# A helical minibinder against a DUF523 domain-containing protein

The surface covered by this binder is a helical face of a DUF523 domain-containing protein from Bacillota, with a nearby loop at one edge. It offers an oily strip in the middle, a cluster of positive charge at one end, and a mixed polar patch at the other. The binder is a 66-residue minibinder that lays its first helix along this face, while its second helix reaches the edge.

Target sequence: MILVSACLLGDNCKYNGGNNYTKEIARLKRDIVLPVCPEELGGLLTPRLPAQFDRADGEALLDGRCKVWDAKGNDVTQNFLSGAAKALAMAQRRGVHTAILKERSPSCGVSSVYITERGTAPVVGMGVTAALLKKNGIKVLSDEKLHQWLPLIERDL

Starting binder sequence: QHHHYSYYDDEEEDIAIMIQVLIQILKNAAKKADKDGDDESSERFRRAIRQLLIALLIILLRSRSQ

Here is the predicted structure of the unmutated complex.
């Protein structure tokens, strides 16, 4: 079973109510896919205000070294931590070993995220859910690298 | 791994695991705050841990009763 950022499957769970439908990922058989939106799991609505780290990334958030703020200045750190923890709980209970995650998301970013200090340019770092899953032995794959990992997953199916 | 879907409340089981994960996250953050000498953050994290332990106990007691 593979955990997948739900927006990549066409779920309208982006902050603005849209999705990030990705045809090659959406073709995966639904009986092996566990769709999650960590921000909704953590109690955030759709639509909702966009949010980002004030500094650093999701690894720092797990250490209590930074926070996540929405566009109106509300502290949504607890929502993001709860969503990550619930995603991990679901993954562990269902025997998930691999996750396909939406790059640059504050929850799901695999190699890059946005921080308030740097404005509109992404920085190297992980989303909080990606970081928690990786720390717990789940292989995390970026949606932007699908041509590198997709053939390997399909071979193992 | 193929598991039959339980007739018990799977969402309550996921919540119990989620609480345990949150407790571990907060324990690690409290240890970091202790090393940094940040007593306010350490106490805040430890207070949150106590609240989560109470919530976990309530869930576990309900799962033992029918």

Every structure and every verdict on binding here is computed; nothing has been measured.

On the target, the oily strip includes Leu62, Leu81, Ala85, Leu88, Ala89 and Leu132. Arg93 and Arg94 supply the positive end, and Gly64, Arg65, Lys67 and Asp75 lie in loops. In the starting design, binder residues Asp10 and Asp14 form salt bridges with the arginines, and Glu13 packs against Arg93. Ile17, Met18, Val21, Leu22 and Ile25 then follow the strip, and Lys32 sits uncomfortably near Arg65, another positive charge. Each design below alters the working design, which is replaced only when a variant is predicted to be better.

## Leu22Tyr/Ile25Val

Leu22Tyr/Ile25Val is worth a look, because it is predicted to impair binding to the target, and by a large margin. The working design stays as it was. Leu22 packs on target residues Leu81, Ser82 and Ala85, and Ile25 on Leu62 and Leu132. With both substitutions the model no longer settles on a reliable placement, so there are no new contacts to compare. Tyrosine is bulkier and more polar than leucine, which may suit this oily spot poorly, but the pair cannot separate its effect from that of the smaller valine.

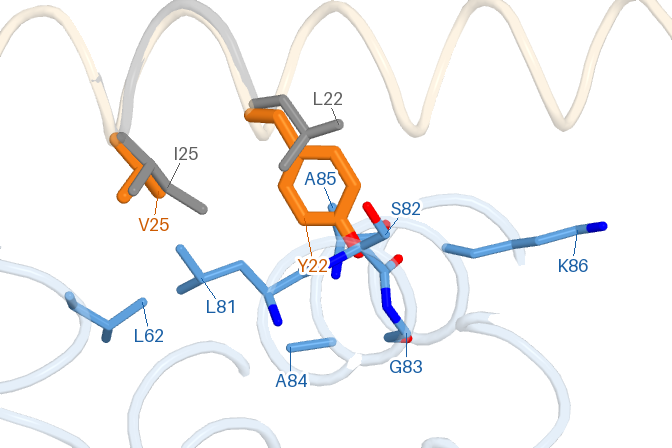
Leu22Tyr/Ile25Val laid onto the earlier design's pose, with the old side chains in gray, the new ones in orange and target residues, including Leu62, Leu81, Ser82 and Ala85, in blue. These views use one predicted model apiece and draw its polar contacts as dashes; the text follows the consensus of the predictions, so the two can differ.

## Glu13Met/Ile17Leu

So, the Glu13Met/Ile17Leu variant versus the working design: the variant is predicted to bind much weaker, and it is not carried forward. Glu13 lies against the target's Arg93, and Ile17 against Ala89 and Arg93. Methionine removes a negative charge beside an arginine, while leucine keeps the oily character of isoleucine in a different shape. No dependable pose emerges, so the contacts cannot say which change matters.

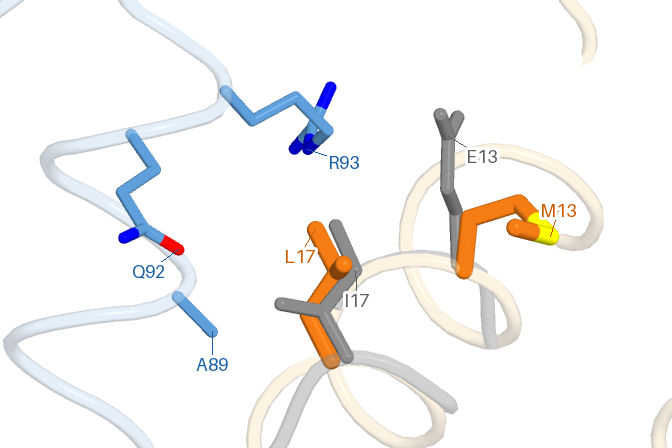
Glu13Met/Ile17Leu laid onto the earlier design's pose, near target residues Ala89, Gln92 and Arg93.

## Lys32Asn/Phe45Ser

The Lys32Asn/Phe45Ser design classifies as affinity-reducing by prediction, with a large drop, and the working design remains. Lys32 sits near the target's Arg65, like charge facing like, and Phe45, on the second helix, only grazes Gly64. The variant's placement is too uncertain to read. Since asparagine removes an unfavorable charge, the loss of phenylalanine's oily bulk is perhaps the likelier problem, though the pair doesn't prove it.

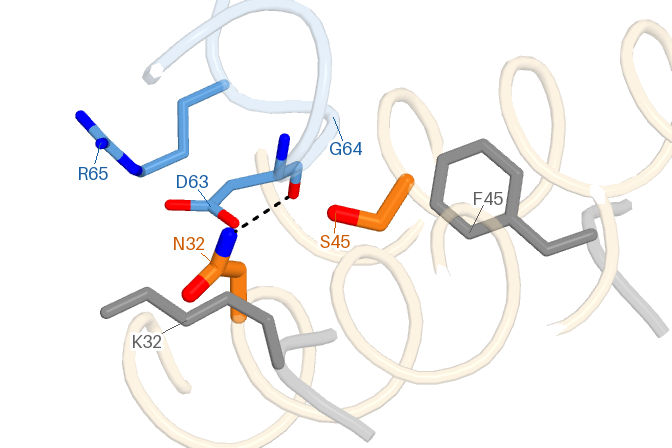
Lys32Asn/Phe45Ser, near target residues Asp63, Gly64 and Arg65.

## Leu22Asn/Ile25Phe

As long as Leu22Asn/Ile25Phe is included, the binder is expected to fall far short of the working design, which is therefore kept. Leu22 rests on the target's Leu81, Ser82 and Ala85, and Ile25 on Leu62 and Leu132. Neither replacement has a trustworthy set of contacts. Asparagine puts a polar amide where the surroundings are mostly oily, a plausible cost, but the larger phenylalanine arrives with it and could also contribute.

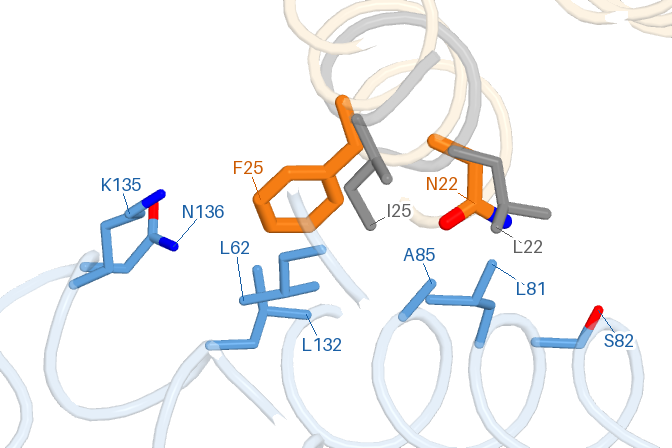
Leu22Asn/Ile25Phe laid onto the earlier design's pose, near target residues including Leu62, Leu81, Ala85 and Leu132.

## Glu13Tyr/Met18Leu

Scoring Glu13Tyr/Met18Leu suggests much poorer predicted binding to the target, so the working design is unchanged. Glu13 packs on the target's Arg93, and Met18 on Ala85 and Lys86. Tyrosine gives up the negative charge, while methionine to leucine is a milder swap between oily side chains. Once again the model finds no convincing pose, and the size of the loss goes unexplained.

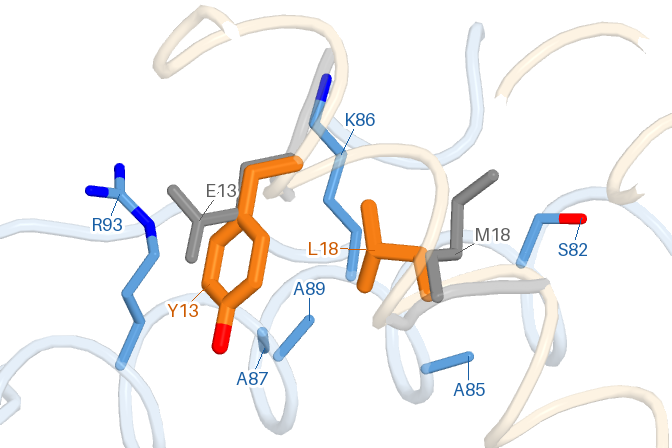
Glu13Tyr/Met18Leu laid onto the earlier design's pose, near target residues including Ala85, Lys86, Ala89 and Arg93.

## Ala29Ile

Ala29Ile is worth a look, because it is predicted to improve binding to the target, and by a large margin. It becomes the working design. Ala29 merely brushes the target's Leu62, Asp63 and Gly64; Ile29 packs firmly on Gly64. Elsewhere, Asp10 gains a backbone hydrogen bond to Arg93, Glu13 a salt bridge with Arg93, and Ile25 packing on Leu81, while Lys32 is no longer held close to Arg65. With only one substitution, the credit is clear. Isoleucine's extra oily bulk probably fills space that alanine leaves open.

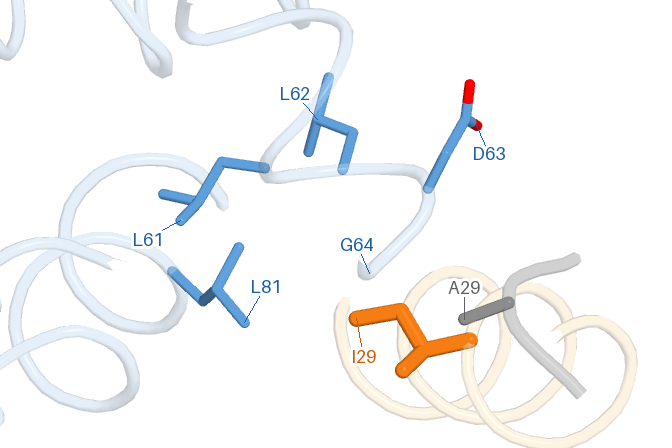
Ala29Ile, near target residues Leu61, Leu62, Asp63, Gly64 and Leu81.

## Asp10Glu/Leu26Phe

So, the Asp10Glu/Leu26Phe variant versus the working design: the variant is predicted to bind tighter, and it is carried forward. Glu10 keeps all that Asp10 has with the target's Arg93: packing, a salt bridge and a backbone hydrogen bond. Leu26 only skims Gln78, whereas Phe26 packs on both Gln78 and Leu81. Leu22 also picks up Ser82, Arg44 forms a salt bridge with Asp75, and Phe45 packs on Gln78. The broader aromatic surface at position 26 may help, but the two substitutions are never tested apart.

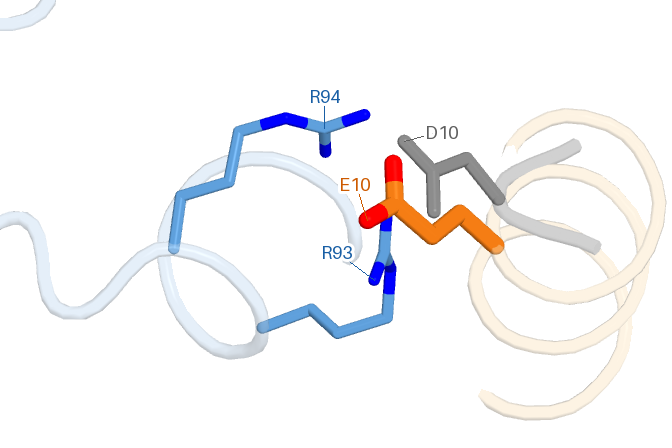
The Asp10Glu substitution, near target residues Arg93 and Arg94.

## Glu13Asp/Asp14Phe

Glu13Asp/Asp14Phe classifies as affinity-reducing by prediction, and strongly so; the working design stands. Glu13 packs on and pairs with the target's Arg93, but the shorter Asp13 makes no steady contact. Asp14 packs on Met90 and Arg93 and forms salt bridges with Arg93 and Arg94. Phe14 packs on Ala89, Met90 and Arg93, yet has no charge to offer the arginines, which is a likely part of the cost. Ile17, Leu22 and Phe26 each lose a contact too.

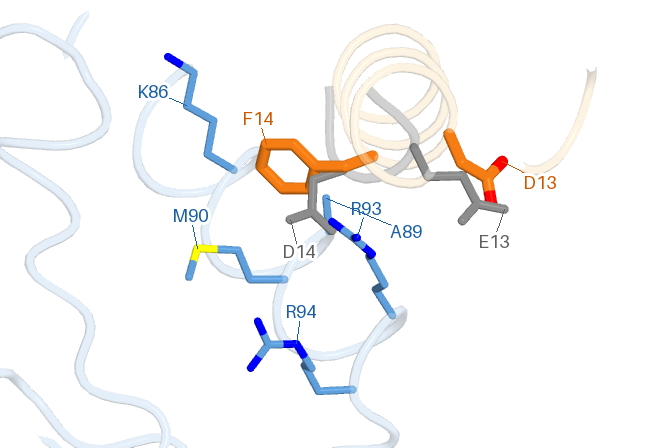
Glu13Asp/Asp14Phe, near target residues Lys86, Ala89, Met90, Arg93 and Arg94.

## Ile25Trp

As long as Ile25Trp is included, the binder is expected to underperform the working design by a wide margin, so it is set aside. Ile25 packs on the target's Leu62, Leu81 and Leu132. For Trp25 there is no pose firm enough to interpret. This is a single substitution, so the predicted loss belongs to it. Tryptophan is oily but far larger than isoleucine, and the space between these leucines may simply be too small.

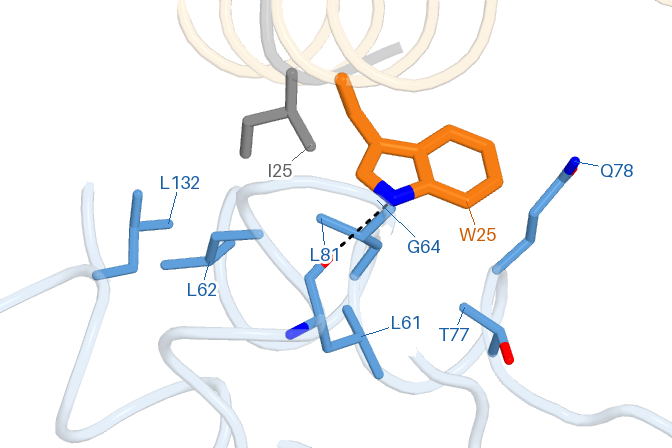
Ile25Trp, near target residues including Leu62, Gln78, Leu81 and Leu132.

## Leu22Val/Ile25Tyr

Scoring Leu22Val/Ile25Tyr suggests far poorer predicted binding to the target, and the working design is retained. Leu22 packs on the target's Leu81, Ser82 and Ala85; the shorter Val22 holds none of them steadily. Tyr25 packs on Leu61, Leu62 and Leu81 but gives up Leu132. The whole pose shifts. Val21 reaches Leu132 and the Asn28 side chain bonds to the backbone of Leu62, but Glu10 loses its salt bridge with Arg93 and Asp14 its own with Arg94. Valine's smaller reach probably contributes, alongside whatever tyrosine does.

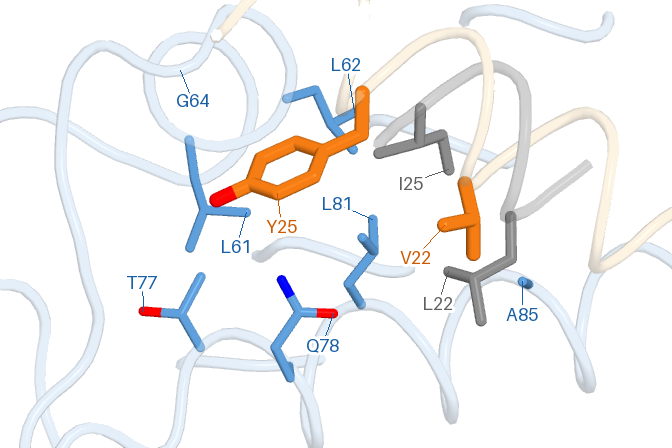
Leu22Val/Ile25Tyr, near target residues including Leu61, Leu62, Leu81 and Ala85.

## Glu10Asp/Phe26Ile

Glu10Asp/Phe26Ile is worth a look, because it is predicted to impair binding to the target severely. The working design is kept. Glu10 engages the target's Arg93 through packing, a salt bridge and a backbone hydrogen bond, and Phe26 packs on Gln78 and Leu81. The variant yields no pose worth reading. An earlier working design carries Asp10 and an oily, non-aromatic Leu26 and still has a readable interface, so the contacts don't explain so large a drop.

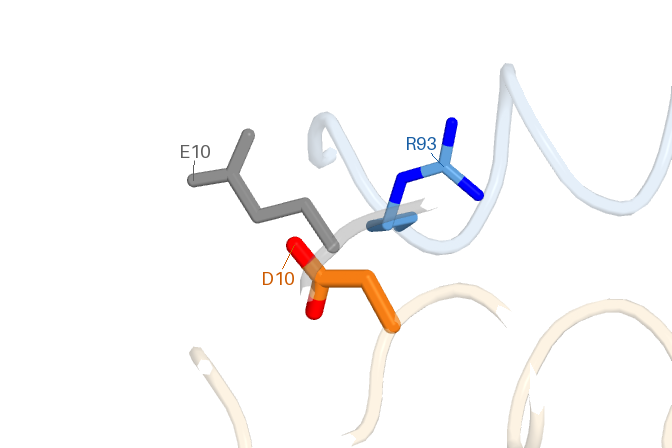
The Glu10Asp substitution, near target residue Arg93.

## Met18Tyr/Phe45Trp

So, the Met18Tyr/Phe45Trp variant versus the working design: the variant is predicted to bind weaker, and it goes no further. Tyr18 keeps Met18's packing on the target's Ala85 and Lys86, and adds packing and a hydrogen bond to Ser82. Trp45 still packs on Gln78, as Phe45 does. The losses are elsewhere: Glu10 no longer packs on Arg93, nor Asp14 on Met90, and the Arg44 salt bridge with Asp75 disappears. The added bulk may disturb its neighbors, so a local gain need not help the whole.

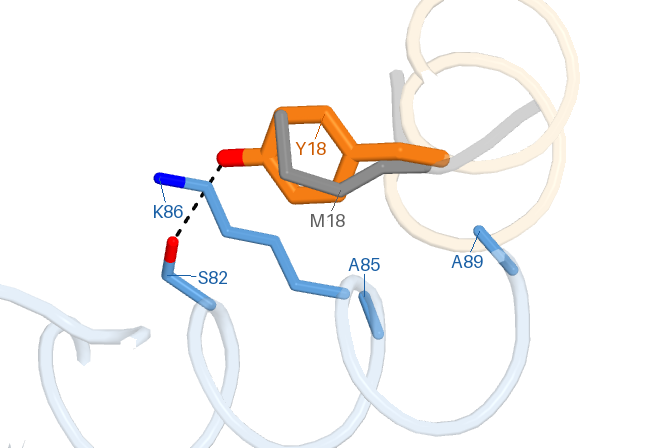
The Met18Tyr substitution, near target residues Ser82, Ala85, Lys86 and Ala89.

## Met18Glu/Arg44Lys

Met18Glu/Arg44Lys classifies as affinity-reducing by prediction, a plain loss that leaves the working design in place. Glu18 keeps the packing on the target's Ala85 and Lys86 and adds a hydrogen bond to Ser82. Lys44, however, only skims Asp75 and Gln78, where Arg44 forms a salt bridge with Asp75. Asp14 also loses Met90, and Ile17 loses Arg93. Lysine has the same charge as arginine, so the lost pairing suggests that charge alone is not enough at position 44.

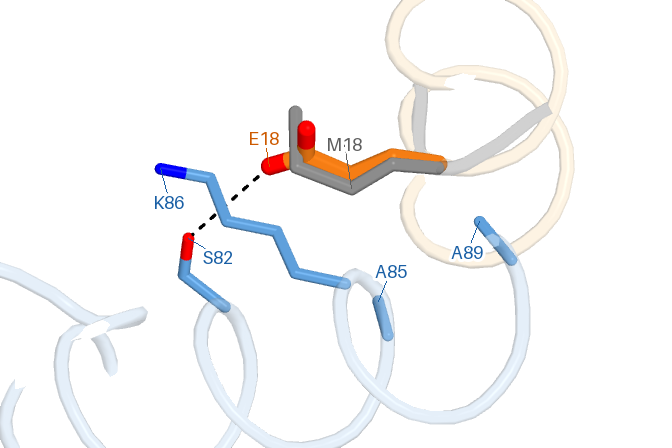
The Met18Glu substitution, near target residues Ser82, Ala85, Lys86 and Ala89.

## Val21Ile/Phe26Tyr

As long as Val21Ile/Phe26Tyr is included, the binder is expected to outbind the working design, and it takes that role. Val21 packs on the target's Ala85 and Leu88; Ile21 keeps both and adds Ala89. Tyr26 still packs on Leu81 but gives up Phe26's packing on Gln78. The extra oily reach of isoleucine is the more visible gain, though the pair leaves tyrosine's share open.

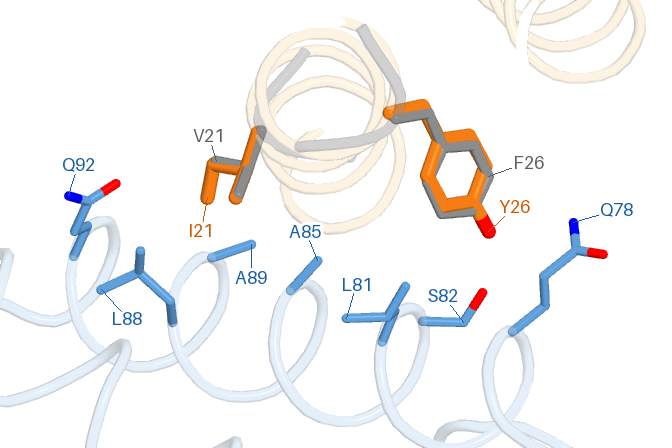
Val21Ile/Phe26Tyr, near target residues including Gln78, Leu81, Ala85, Leu88 and Ala89.

## Glu13Arg/Asn28His

Scoring Glu13Arg/Asn28His suggests essentially unchanged predicted binding to the target, so the working design is not replaced. Glu13 has a salt bridge with the target's Arg93; Arg13 still packs there, but now with like charges close together. Asn28 only brushes Leu62 and Asp63, whereas His28 packs on and hydrogen-bonds to Asp63. Glu11 gains a salt bridge with Lys86 and Ile29 gains Leu62, while Glu10 loses its packing on Arg93. Gains and losses may roughly cancel.

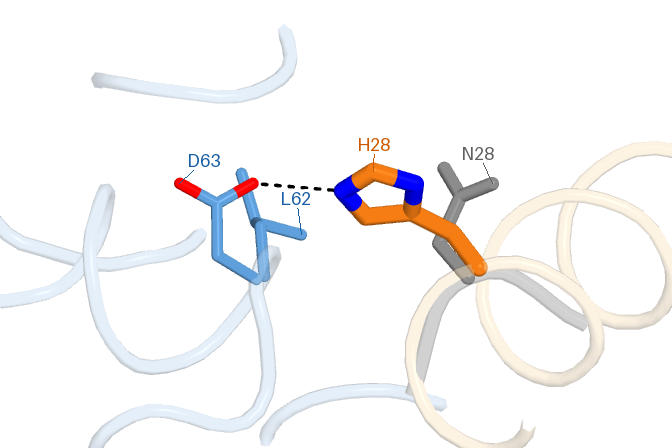
The Asn28His substitution, near target residues Leu62 and Asp63.

## Phe45Asp/Leu52Ser

Phe45Asp/Leu52Ser is worth a look, because it is predicted to impair binding to the target by a large margin; the working design stays. Phe45 packs on the target's Gln78. Asp45 instead forms a salt bridge with Lys67, but sits near the like charge of Asp75. Leu52 has no steady contact, and Ser52 just grazes Gln78 and Ser82. Met18 and Asn28 gain contacts, yet Leu22 loses Leu81 and Ser82, and Ile25 loses Leu81. A new salt bridge probably doesn't repay that lost oily packing.

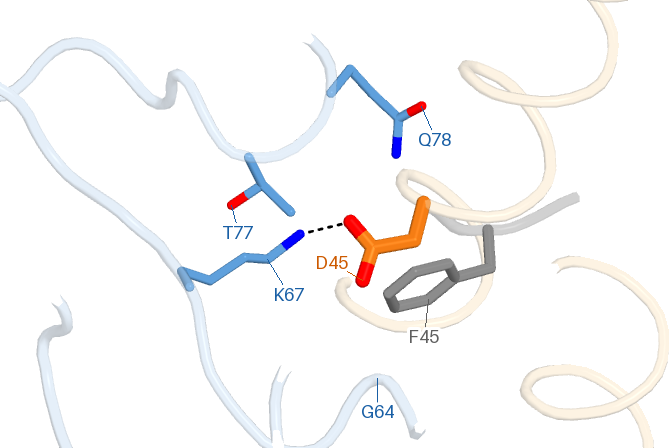
The Phe45Asp substitution, with the old binder laid onto the new pose, near target residues Gly64, Lys67, Thr77 and Gln78.

## The final design

The best design is the one that arises with Val21Ile/Phe26Tyr. Relative to the start it carries Asp10Glu/Val21Ile/Leu26Tyr/Ala29Ile, and it is predicted to bind far better.

Final binder sequence: QHHHYSYYDEEEEDIAIMIQILIQIYKNIAKKADKDGDDESSERFRRAIRQLLIALLIILLRSRSQ

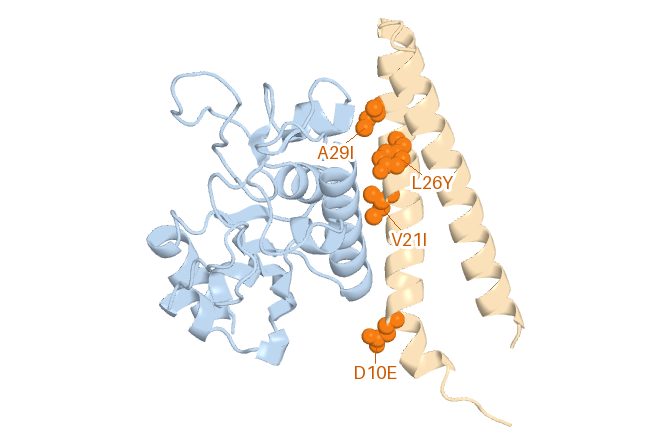
The whole final complex, with the target in pale blue, the binder in pale orange and the side chains that differ from the start as orange spheres.

## What this target wants from a binder

The predictions favor an oily ridge along the first helix. Leu22 and Ile25 sit at its center, against Leu81, Ala85, Leu62 and Leu132 of the target. Every replacement tried at either position comes with a large predicted loss, but only Ile25Trp is tested alone. Isoleucine at 21 and an aromatic at 26 appear in improved designs, always with a partner. The clearest single lesson is isoleucine at 29, beside the target's Gly64.

At the arginine end, the predictions favor acids at 10 and 14, facing Arg93 and Arg94. Position 13 is less certain: methionine, tyrosine and aspartate each appear in much weaker pairs, yet arginine appears in one that holds level. Keeping Ile17 and Met18 also looks prudent, since the pairs that change them all score worse.

On the second helix, Arg44 facing Asp75 and Phe45 against Gln78 are worth keeping, though neither is tested alone. What to avoid, by these predictions, is polar or undersized side chains at 22, oversized ones at 25, and trading oily packing for an isolated new polar contact.